The target is 5-carboxymethyl-2-hydroxymuconate isomerase from an unclassified Rhizobacter. Its site consists mainly of helical surface and an adjoining loop, where charged side chains lie among small hydrophobic patches. The binder is a nanobody.

Target sequence: MPVERMMRAVHDAALASELFTVGDVKIRVLVHEHSLVGGINADFVHVFAYVLTGRSEAERKTLSAGIVRGLAALMPAVQAVSCDVREMDRATFSNRRNAGID

Starting nanobody: QVQLVETGGGLVQPGGSLRLSCTASGFDFSSNPMTWYRQAPGKQRELVAVIGPSGGRTNYTDSVRGRFTISRDNTKNMVYLQMNSLKPEDTAVYYCNVAFLGSWGQGTQVTVSS

In silico complex, binder last:
Amino acid sequence: MPVERMMRAVHDAALASELFTVGDVKIRVLVHEHSLVGGINADFVHVFAYVLTGRSEAERKTLSAGIVRGLAALMPAVQAVSCDVREMDRATFSNRRNAGID
Amino acid sequence: QVQLVETGGGLVQPGGSLRLSCTASGFDFSSNPMTWYRQAPGKQRELVAVIGPSGGRTNYTDSVRGRFTISRDNTKNMVYLQMNSLKPEDTAVYYCNVAFLGSWGQGTQVTVSS
């Protein structure tokens, strides 16, 4: 599948969730040469979405469901599509802005 | 075949308004988020606005927030961009998009100039 279109699907779903500022969404893809699903050679897609604490369970579910829906529409032949939302601790998270570089 | 056709661009004075339209066909429109992008000469294409499948959730790049409104009509397979308080920096070709589409249409030119 075209990696660029996969990244756009995840990006658009993330922004449609209203949980993020446009510039804060960062996406990269790792493609693995070998994969099994149920013991059979088959493709699957799994998304790890890391968000800062402060979003409700419902907001996080909306995000993961939107991502899966967008990817499933792009790749209807790929049956195993999933997304897991993990929380990053806001108190220990650093970026250029809160570290005083910008 | 997936097709997105943009219309509604034109020449306007600063402070003016335009409404862009996008007609979608060839896919399940109401199940997909839709986006508007723009590209000014010599610049990278940038996201302007996104709208969720039902139309209830939206997001905007900071430079247009409060001035532009994205909306959709799932009964007509249309997405819109209402552009108010236009500034010269809004001059660009505007494209609508759905993420799985592998190519860009011709877009619609918006020019804001006195």

All structures and outcomes here come from computed predictions of the interface, not from measurements. Residues are numbered sequentially along each chain, without an antibody numbering scheme. Each design is built on and compared with the best so far, called the working design.

At the start, the nanobody's CDR1 loop touches target D12, and its framework residue L47 rests on target H11, L15 and V22. CDR2 covers the region around target L15 and E18, while CDR3 meets target R8, A9 and L74.

The first design changes T to M at position 35, N to R at position 59 and F to W at position 100, and it ranks lower. Originally, T35 touches target D12, F100 touches target L74, and N59 hydrogen-bonds to the backbone of target L15 and F20. All the replacements are larger and may crowd the interface, but the design has no reliable pose, and no single mutation can be blamed.

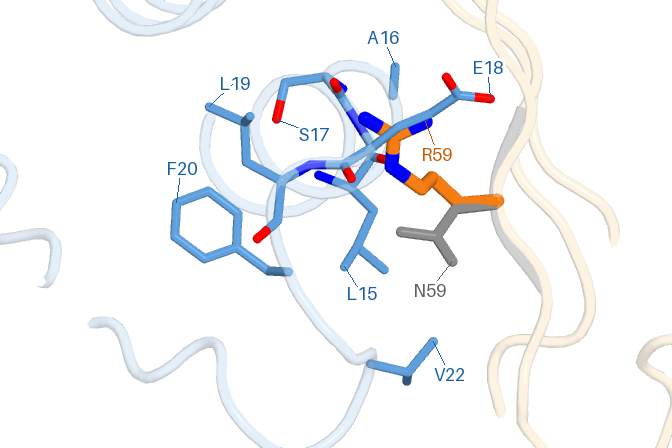
N to R at position 59 is overlaid on the earlier pose near target L15 and F20, with the old side chain gray, the new one orange and target residues blue. These views use one predicted model apiece and draw its polar contacts as dashes; the text follows the consensus of the predictions, so the two can differ.

Changing T to R at position 58, in CDR2, leaves the ranking about level. Both residues hydrogen-bond to target E18 through their own backbone, which probably explains why this swap matters little. T58 stays.

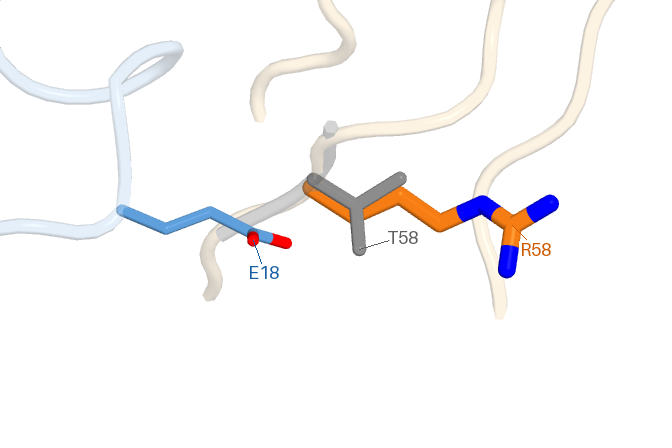
T to R at position 58 is shown with target E18.

With G to F at position 52, also in CDR2, the nanobody is predicted to bind worse. Glycine only grazes target A16. There may be too little room for a ring, although the mutant cannot be placed with confidence.

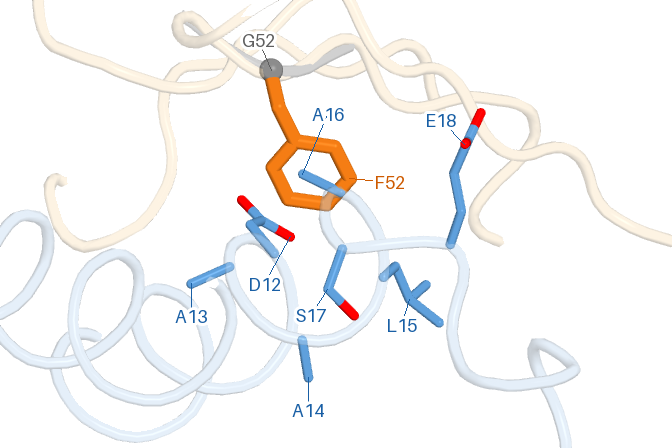
G to F at position 52 is overlaid near target D12 through E18.

The next design combines S to Y at position 31, T to Y at position 58 and N to I at position 59, and comes out behind in the prediction. S31 has no steady target contact to lose, whereas isoleucine cannot reproduce the side-chain hydrogen bonds of N59. That loss is a plausible cause, but the pose is uncertain and either tyrosine could contribute.

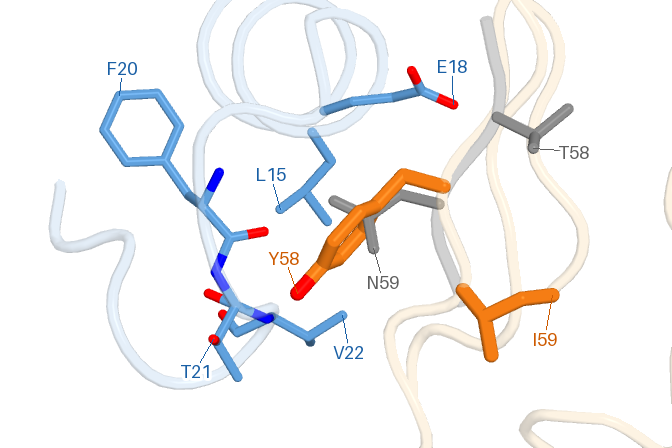
T to Y at position 58 and N to I at position 59 are overlaid near target L15, E18 and F20.

Mutating R to L at position 57, in CDR2, gives a design that ranks worse. Arginine lies against target A16, S17, E18 and T62 and hydrogen-bonds to the S17 backbone. Leucine's contacts are unresolved, but a wholly hydrophobic side chain may suit these largely polar neighbours poorly.

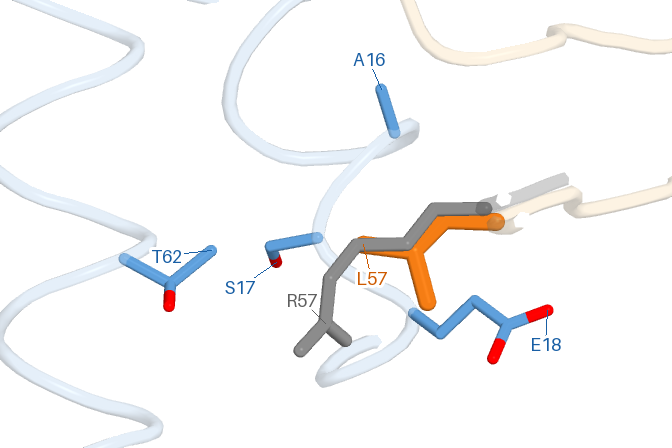
R to L at position 57 appears with target A16, S17, E18 and T62.

The design with A to Q at position 99, in CDR3, is expected to be a weaker binder. Alanine sits against R8 and A9 on the target helix. No dependable pose emerges for glutamine, which may be too long for that space.

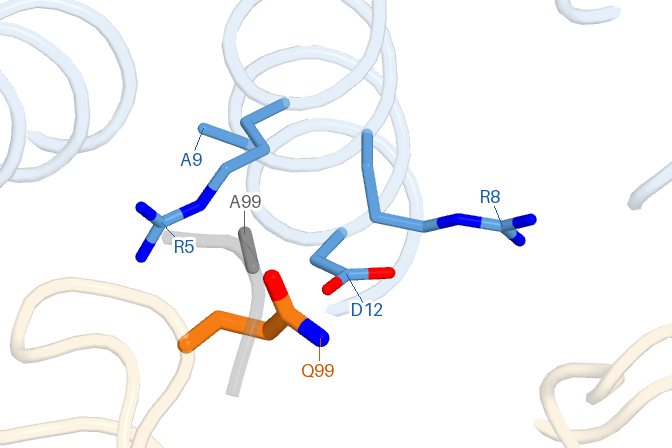
A to Q at position 99 is shown with target R5, R8, A9 and D12.

Together, P to R at position 33, A to V at position 99 and F to Y at position 100 rank lower. P33 makes no consistent contact, while A99 and F100 both rest on the target. Branched valine may crowd the helix, but without a trustworthy pose or separate mutants the cause stays open.

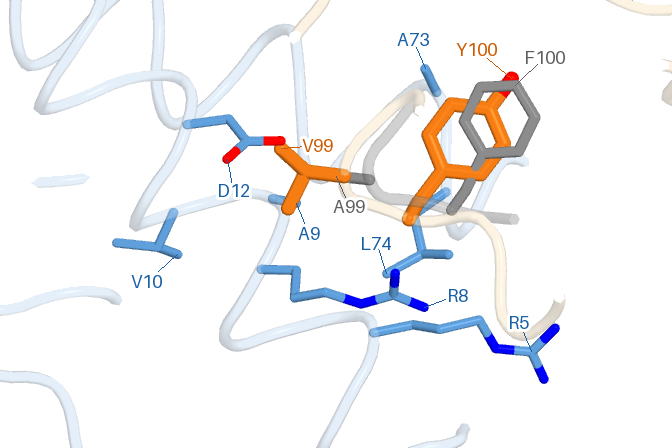
A to V at position 99 and F to Y at position 100 are overlaid near target R8, A9 and L74.

Changing P to V at position 33, in CDR1, comes out ahead in the prediction. Where proline has no steady partner, valine nestles against target D12 and A16. Its compact hydrophobic side chain appears to fill unused space beside the helix. This becomes the working design.

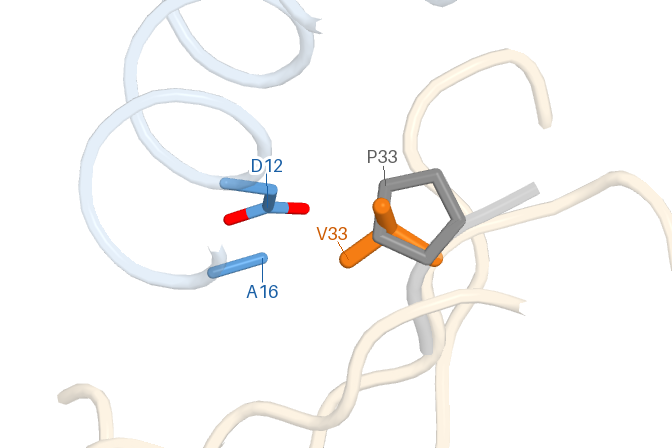
P to V at position 33 appears with target D12 and A16.

A design with V to S at position 50, in CDR2, ranks far lower. Valine covers the nonpolar side chains of target L15 and A16. Serine is smaller and polar, so it probably covers them poorly, though its placement is uncertain.

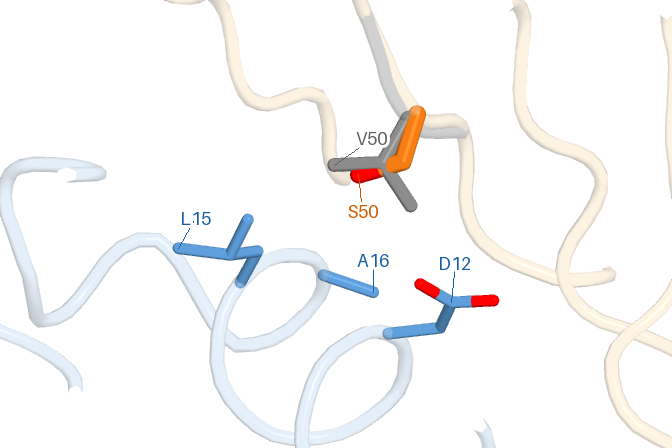
V to S at position 50 is overlaid near target D12, L15 and A16.

With T to H at position 35, in CDR1, the nanobody is predicted to bind far worse. Threonine lies against target D12, and the mutant has no reliable pose. The rigid histidine ring may need more room than this position offers.

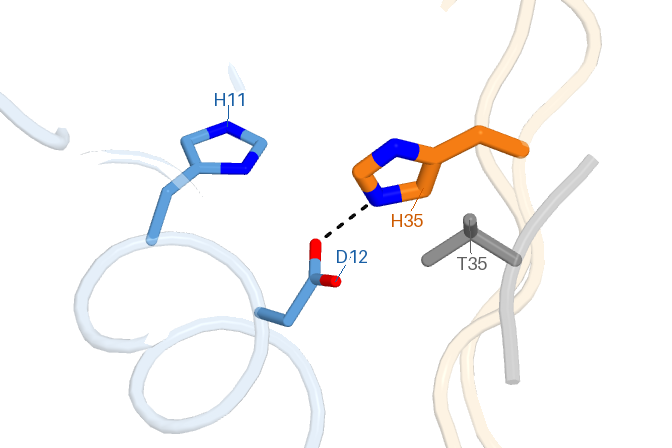
T to H at position 35 is shown with target H11 and D12.

The next design carries R to G at position 57, F to A at position 100 and L to A at position 101, and it ranks far higher. Position 57 trades its packing against target S17, E18 and T62 for a backbone hydrogen bond to E18. Position 100 gives up target L74 but keeps the backbone hydrogen bond to target R5 that it makes in the working design. Position 101 likewise keeps its backbone bond to target R8. Elsewhere, binder T58 loses its hydrogen bond to E18, and binder N97 its bond to R8.

These contacts alone do not explain the gain. Smaller side chains may let the loops settle more comfortably, but no mutation can be credited individually. All three enter the working design.

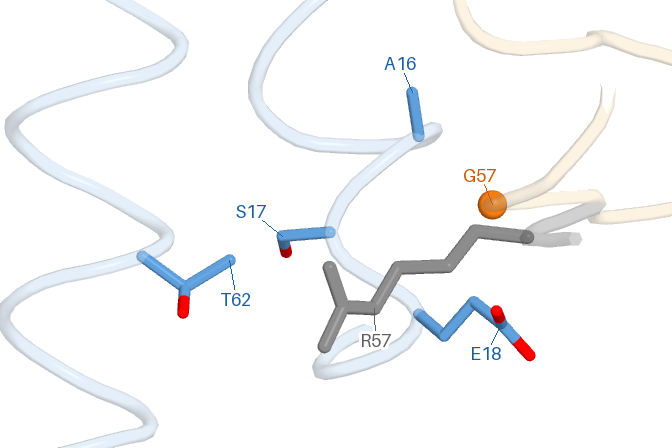
R to G at position 57 appears with target A16, S17, E18 and T62.

Changing A to P at position 101 comes out far behind in the prediction. The backbone hydrogen bond at this position moves from target R8 to R5. Binder A99 and A100 lose their backbone bonds to R8 and R5, respectively, although A100 now touches target L74 and binder T58 regains its bond to target E18. Proline restricts backbone geometry and probably bends CDR3 away from its favored arrangement.

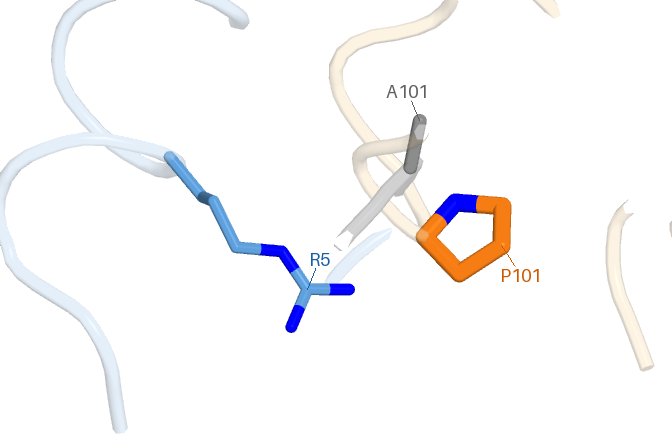
A to P at position 101 is shown near target R5, with the old binder laid onto the new pose.

The design with N to F at position 32, in CDR1, is expected to be a stronger binder. Asparagine only brushes target A73, whereas phenylalanine lies against both A73 and L74. Burying this hydrophobic patch under a ring seems to outweigh the loss of the bond from binder G57 to target E18. F32 joins the working design.

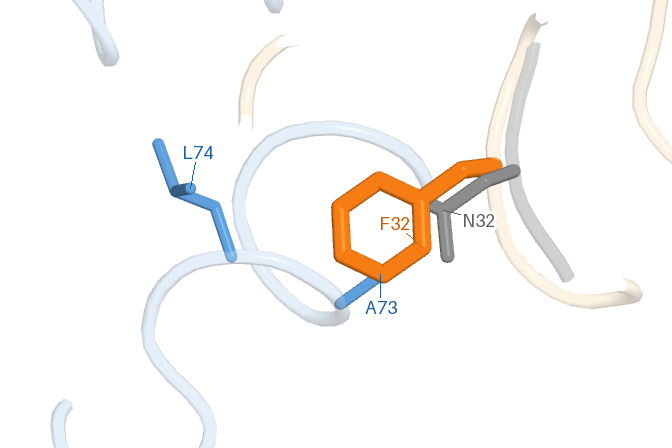
N to F at position 32 appears with target A73 and L74.

Mutating V to W at position 50 gives a design that ranks far worse. Valine rests on target L15, while tryptophan yields no convincing pose. Taken with the serine result, this suggests that the position needs both hydrophobicity and modest size.

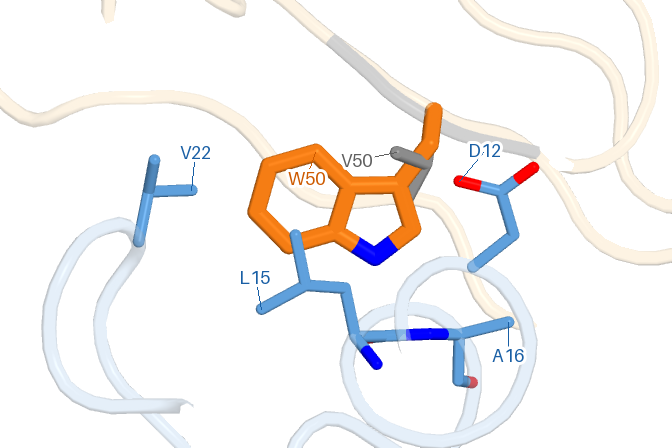
V to W at position 50 is overlaid near target D12, L15, A16 and V22.

With G to T at position 57, the ranking is essentially unchanged. Glycine only skims target A16 and E18, whereas threonine hydrogen-bonds to the A16 backbone and leans on E18. Binder V50 also regains contact with A16, and binder T58 its bond to E18. Added contacts thus need not improve a prediction, and G57 stays.

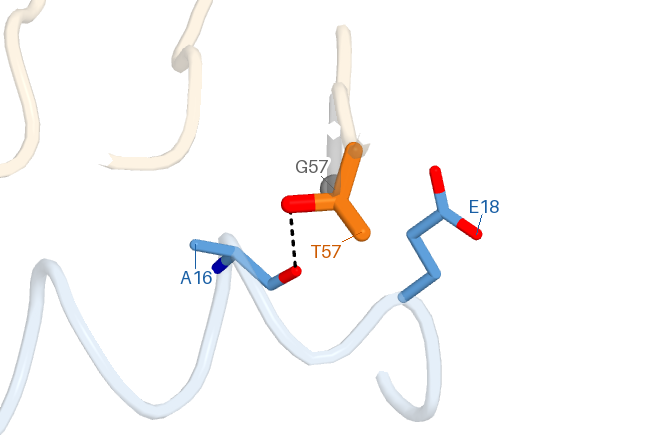
G to T at position 57 is shown with target A16 and E18.

A design with A to K at position 99 is predicted to bind far worse. Alanine fits against target R8 and A9, with its backbone hydrogen-bonded to R8. Lysine cannot be placed reliably, but like glutamine it may be too large, and target R5 and R8 may also repel its positive charge.

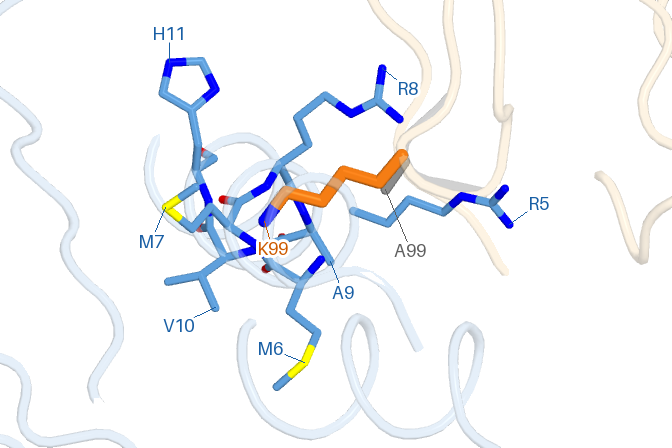
A to K at position 99 is overlaid near target R5, R8 and A9.

The best design overall carries the new residues F32, V33, G57, A100 and A101. It ranks far higher than the starting nanobody, and its interface is predicted with confidence.

Final nanobody: QVQLVETGGGLVQPGGSLRLSCTASGFDFSSFVMTWYRQAPGKQRELVAVIGPSGGGTNYTDSVRGRFTISRDNTKNMVYLQMNSLKPEDTAVYYCNVAAAGSWGQGTQVTVSS

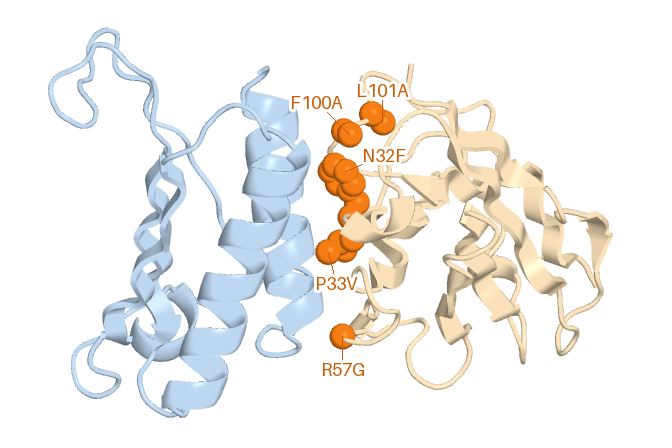
The final complex shows the target in pale blue and the binder in pale orange, with side chains that differ from the start as orange spheres.

Against this target, the predictions favor hydrophobic side chains sized to their patches: an aromatic ring at binder position 32 for target A73 and L74, valine at 33 beside target D12 and A16, valine at 50 for target L15, and leucine at 47 for target V22. Binder N59 supplies hydrogen bonds to the target backbone and appears worth keeping, though it is only ever mutated alongside other positions. CDR3 holds target R5 and R8 through its backbone, with alanines at positions 99 to 101, and position 57 accepts glycine or threonine. The predictions disfavor bulky replacements at 35, 50 and 52, long side chains at 99, serine at 50, leucine at 57 and proline at 101.